Target, a predicted ester cyclase from Halobacteria: MIIPENERLVRDFVADVLNDKRYDAITEYCHEDVVMHRPGDVDEVGLDAYIEHYRHLHRAFPDFHATIEDALADGDRVGLRLALTGTHEGELLGRAPTGTSVSFSAQIIYRLSDGRIAEEWHESDRLGLLRQLSAL

Starting nanobody (VHH), numbered sequentially along the chain: QVQLVESGGGLVQPGGSLRLSCVDSRSISRNDLLNWYRQAPGKERELVAALIPRLGAEYADSVKGRFTISRDNAKNTVYLQMRDLKPEDTAVYYCNLININTDPATPWGQGTQVTVSS

Predicted structure:
Amino acid sequence: MIIPENERLVRDFVADVLNDKRYDAITEYCHEDVVMHRPGDVDEVGLDAYIEHYRHLHRAFPDFHATIEDALADGDRVGLRLALTGTHEGELLGRAPTGTSVSFSAQIIYRLSDGRIAEEWHESDRLGLLRQLSAL
Amino acid sequence: QVQLVESGGGLVQPGGSLRLSCVDSRSISRNDLLNWYRQAPGKERELVAALIPRLGAEYADSVKGRFTISRDNAKNTVYLQMRDLKPEDTAVYYCNLININTDPATPWGQGTQVTVSS
């Protein structure tokens, strides 16, 4: 089976950055002015913001792991459905570490340009995650 | 930089009531998680109430039934209504607003002191 070039690139990005925490690799996968969109919120722009997003996530979940459940490629777009897991060992969403194992999902659409990620539209089940972290 | 100001604390007798306010310099987003914390002398800061987007309010067991969190978006204000106050509620109270999608680092305000003594 032949995997489209853009899909292979995004799968490698997930492995290297999300799972292996290779933040230096972000500069190789992403455009310098990469944009992370979150509906209803201010966009995050640039490599530093993108790196800090993942560093924050990995501080909260040092054993964070993303499993690709589905991947679709069409033209310059790649869509992923991700299953995310981790152990809550750092502050997240105002909650002190609980030691709880968590599982939640995300869906991301990437747009690639010249073999690099130019922007993404990110949705994740942050409310479902928050319910698993309830120390109240 | 977001700047939060807590107010409404004071000295009150056991069984009394106070209403704390938290004013944000920016508009409160529908995606904001609204939190109240307290920190008693020599103790760690603890979350006591949260207003969760689309899900409603949650409370620590120690305050459930006595405290009510709410918001007034027109005034960019979060409230903590405290009733039936007890000496163990004595603490500095803090609020913050956390965008649930971005979870940014949020600086703490100065807080507002609540003292419950007979």

The target site combined a leucine patch (loop residue L93, helical L127 and L130) with polar residues including R38, D41, H56, R95 and R126. Binder L33, I52, L55, I98 and I100 covered the leucines. Binder N31, N99 and N101 hydrogen-bonded to target D41, and binder D103 to target H56. All structures and outcomes were computed rather than measured, with each effect judged by comparing predicted interfaces. Each candidate was built on the best design so far, called the reference.

A50P/E58D/Y59F was predicted to be tolerated, and the reference stayed unchanged. In CDR2, E58 had only grazed the target, whereas the shorter D58 formed a salt bridge with target R95 and lay against S134 to L136. Losses elsewhere, including binder N35's hydrogen bond to that arginine, may have offset the gain.

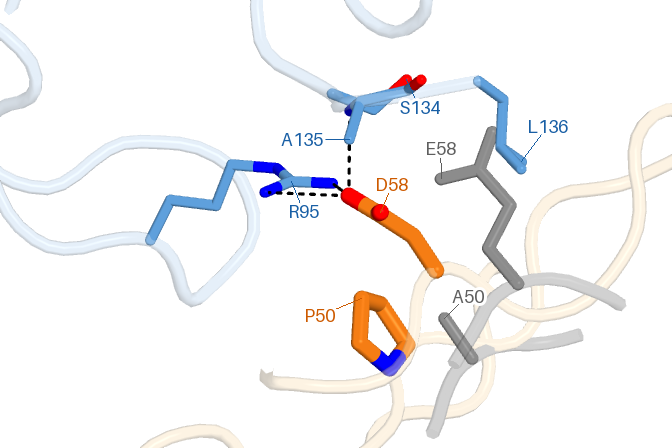
E58D and A50P near target R95 and L136, with old side chains gray, new ones orange and target residues blue. Here and below, any dashes link polar atoms that lie close in one sampled model; the text follows the consensus of the predictions, so the two can differ.

L33G/I98M/I100P was predicted to be severely damaging. All three original side chains had touched target L93, and the candidate could not be placed reliably. Glycine removes a side chain and proline restricts the backbone, so either could have disrupted coverage of the patch.

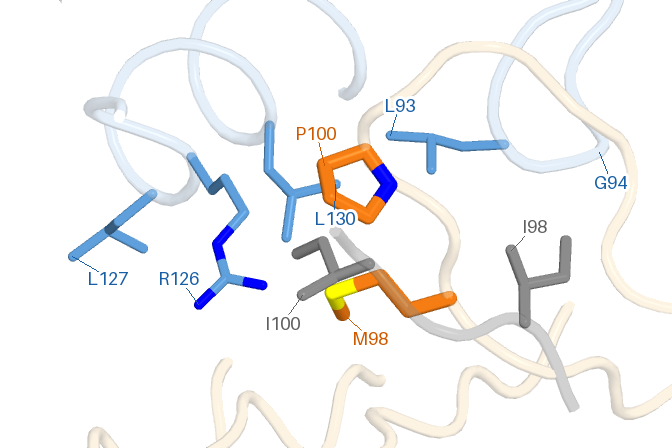
I100P and I98M beside target L93, R126 and L130.

The prediction for E58V/Y59T/D103G was also heavily damaging, and left the binding mode uncertain. In CDR3, D103 had hydrogen-bonded to target H56 and the L93 backbone. Glycine has no carboxylate for that role, though the CDR2 swaps may have contributed.

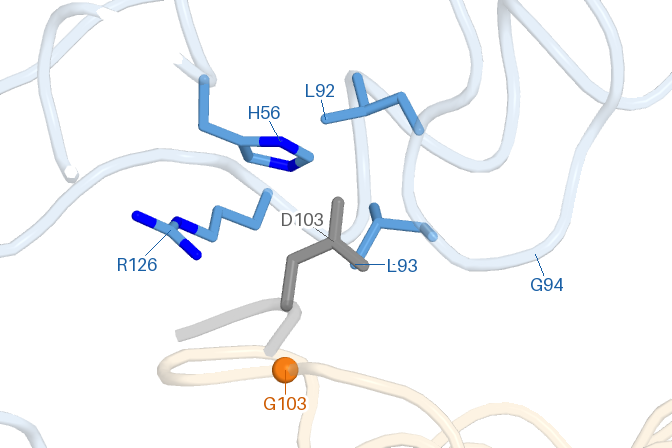
D103G with target H56, L92 and L93.

N31I/R54E/E58Q came out as strongly damaging, with no dependable model of the complex. Isoleucine could not replace N31's side-chain hydrogen bonding near target D41, while binder R54 and E58 had made only glancing contact. The cause remained unresolved.

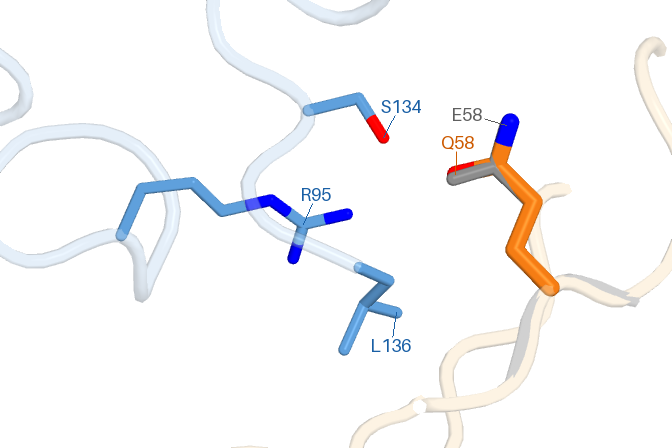
E58Q laid onto the reference pose, near target R95, S134 and L136.

Alone, the CDR1 swap N31F was predicted to be damaging. The ring found no stable partner, and target D41 lost its hydrogen bonds from binder positions 31, 99 and 101. New packing elsewhere apparently did not compensate.

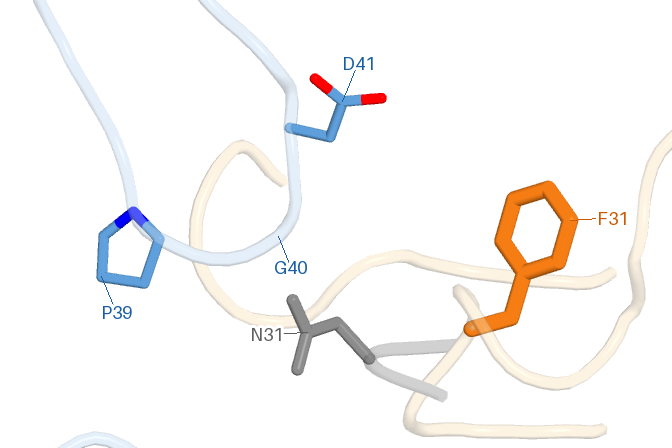
N31F beside target P39, G40 and D41.

N35K/L55D/I100E was computed to be very damaging and gave no trustworthy pose. N35 had bonded to target R95, which a lysine might repel. L55 and I100 had both rested on target L127, where carboxylates would probably be costly to bury.

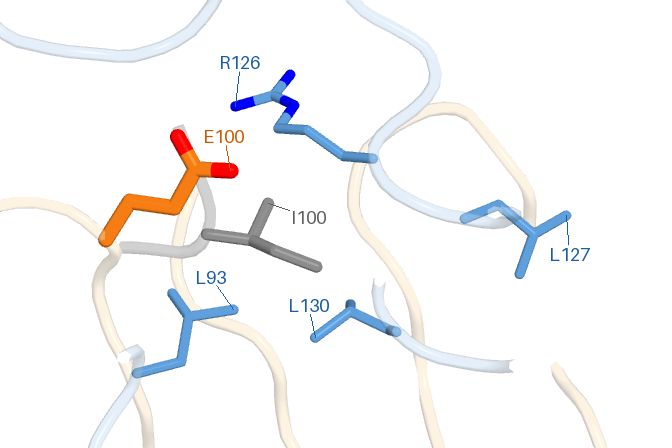
I100E among target L93, R126, L127 and L130.

N31F/I100M/P104R was predicted to be advantageous and became the reference. F31 now lay against target P39 and G40. In CDR3, the flexible M100 kept the backbone hydrogen bond to target R126 and traded contact with L93 for L130. R104 formed a salt bridge with target E44, where proline had made no lasting contact, and binder E58 paired with target R95. The D41 bonds were again lost, so the accompanying swaps seem to have accommodated or outweighed N31F.

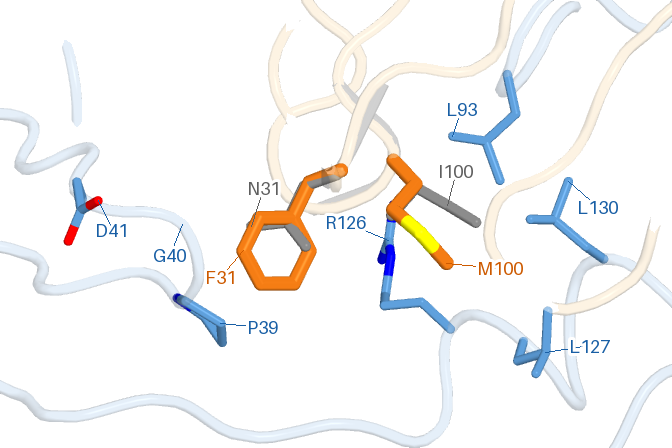
I100M and N31F with target P39, G40, R126 and L130.

For L55Q/D103E/R104Y, the prediction was strongly damaging. Q55 hydrogen-bonded to target R131, but the longer E103 left target H56 and L93 for a salt bridge with R126, and Y104 lost the pairing with target E44. Binder F31 also lost its packing. The new polar contacts were apparently poor substitutes.

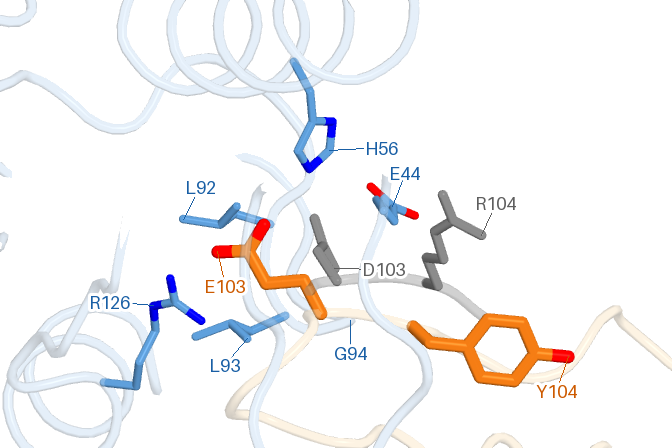
D103E and R104Y near target E44, H56, L93 and R126.

L33I/E58Q/A105S, predicted to be advantageous, was carried forward. Neutral Q58 replaced the salt bridge to target R95 with a hydrogen bond and also bonded to the L130 backbone, plausibly because an amide can donate as well as accept. I33 kept contact with target L130, joined by binder I52 and L55, while S105 had no consistent partner. No swap was isolated, and E58Q had earlier appeared in a damaging combination.

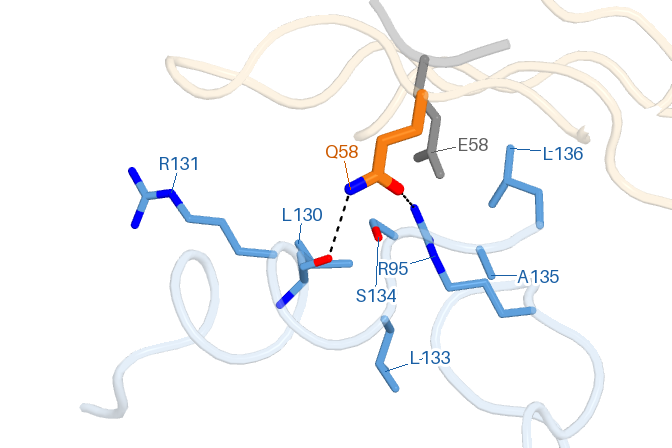
E58Q with target R95, L130, S134 and L136.

Y59W/T102L/R104P was predicted to be highly damaging, and its placement was uncertain. T102 had sat against target R38 and V42. Restoring proline at 104 removed the charge that paired with target E44, although the added bulk at 59 and 102 could also have mattered.

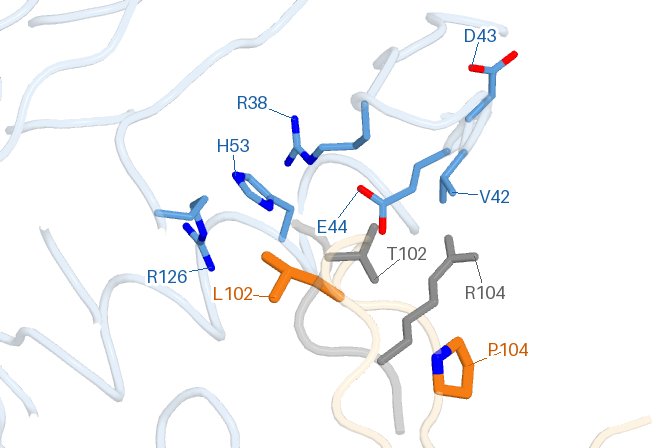
T102L and R104P laid onto the reference pose, near target R38, V42 and E44.

Modelling found I52P/I98F/N99P severely damaging, with no reliable complex. I52 had touched target L130, and I98 target L93. The prolines may have distorted CDR2 and CDR3, or the ring at 98 may have fitted poorly.

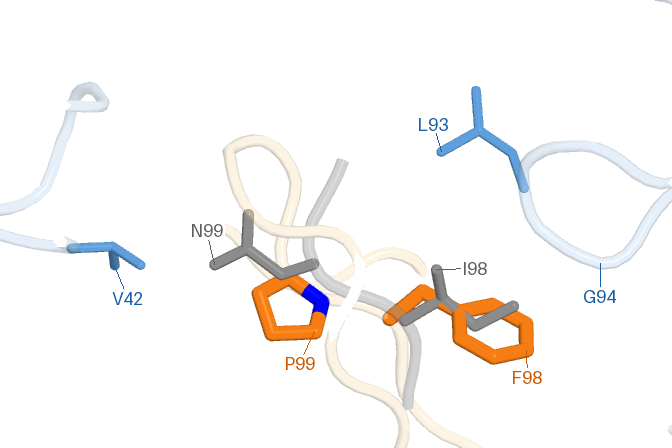
I98F and N99P laid onto the reference pose, near target V42, L93 and G94.

I52L/I98V/N101D was predicted to be damaging. The conservative swaps kept their leucine partners, but D101 lost the hydrogen bonds N101 had made to target R38 and the P39 backbone, and binder R104 lost packing against target E44. This suggested, without proving, a role for position 101.

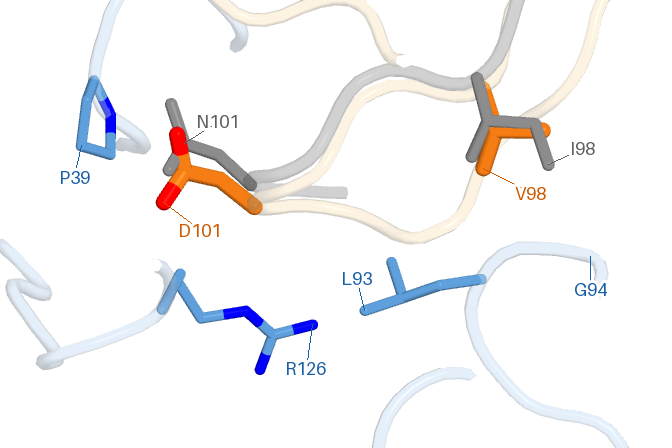
N101D and I98V beside target P39, L93 and R126.

L55T/N99Q/D103A registered as very damaging and could not be positioned with confidence. Alanine removed the carboxylate that had engaged target H56 and the L93 backbone. Threonine probably also offered less surface than L55 to target L130 and R131.

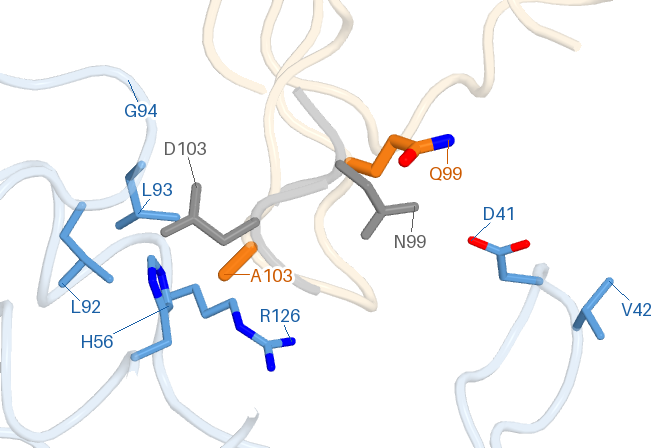
D103A and N99Q near target V42, H56 and L93.

The single CDR3 swap N99D was predicted to be advantageous and entered the reference. Both residues only brushed target V42 and L93, while binder N101 lost its bond to target P39 and binder T102 its contact with target V42. The contacts did not explain the gain.

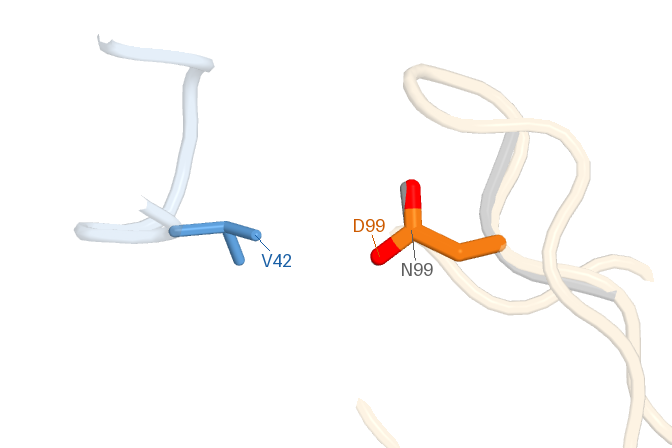
N99D beside target V42.

I98G/D103F/R104S was predicted to be greatly damaging. F103 reached a broad, mostly hydrophobic surface including target L57, L92 and L129, but the binder shifted. G98 scarcely reached target L93, S104 lost the salt bridge to target E44, and Q58 lost its bonds to target R95 and L130. Extra packing in one place seemingly could not repay these losses.

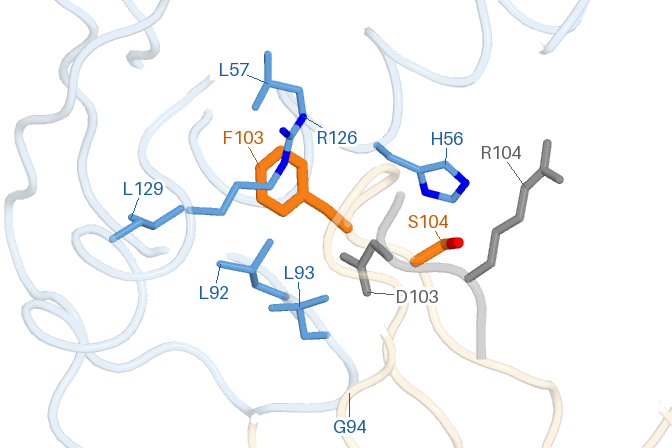
D103F and R104S with target H56, L57, L93 and L129.

I52N/I98L/N101R was likewise computed to be severely damaging, without a credible pose. It put a polar amide where I52 had met target L130, and a positive charge where N101 had bonded to target R38. Either mismatch could have contributed.

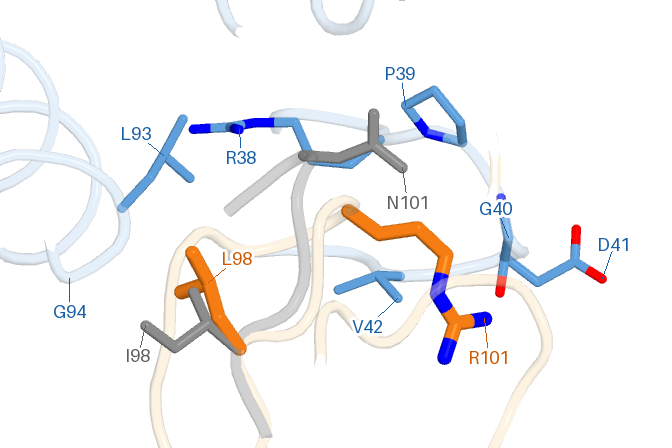
N101R and I98L laid onto the reference pose, near target R38, P39 and L93.

The best design carried N31F/L33I/E58Q/N99D/I100M/P104R/A105S. Together these swaps were predicted to be strongly advantageous over the start, with a confidently modelled interface.

Final sequence: QVQLVESGGGLVQPGGSLRLSCVDSRSISRFDILNWYRQAPGKERELVAALIPRLGAQYADSVKGRFTISRDNAKNTVYLQMRDLKPEDTAVYYCNLIDMNTDRSTPWGQGTQVTVSS

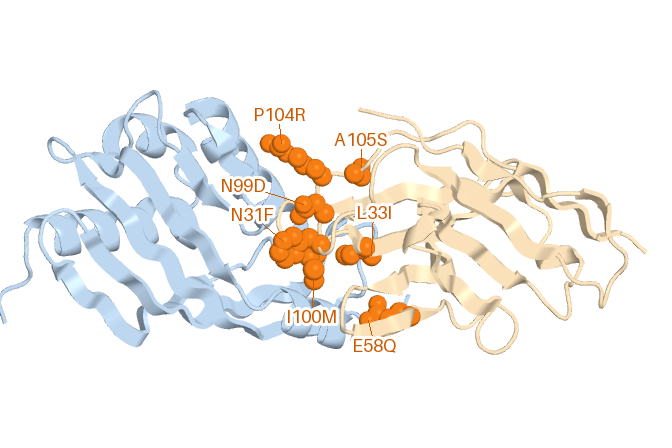
The final complex, with the target pale blue, the binder pale orange and side chains differing from the start as orange spheres.

Overall, the predictions favored nonpolar, non-aromatic side chains over target L93, L127 and L130, supplied by binder I33, I52, L55, I98 and M100, with framework L47 against target R95 and L136. Around that core they favored matched polar groups: a short acid at 103 for target H56 and the L93 backbone, arginine at 104 for target E44, and neutral amides at 58 (facing target R95) and 101 (facing target R38 and P39). Aspartate at 99 was the only swap advantageous in isolation, and phenylalanine at 31 was accepted only alongside other swaps. Mostly on the evidence of combined swaps, the predictions argued against charge, glycine or proline over the leucine patch, against a charged residue at 101, and against replacing D103 or R104.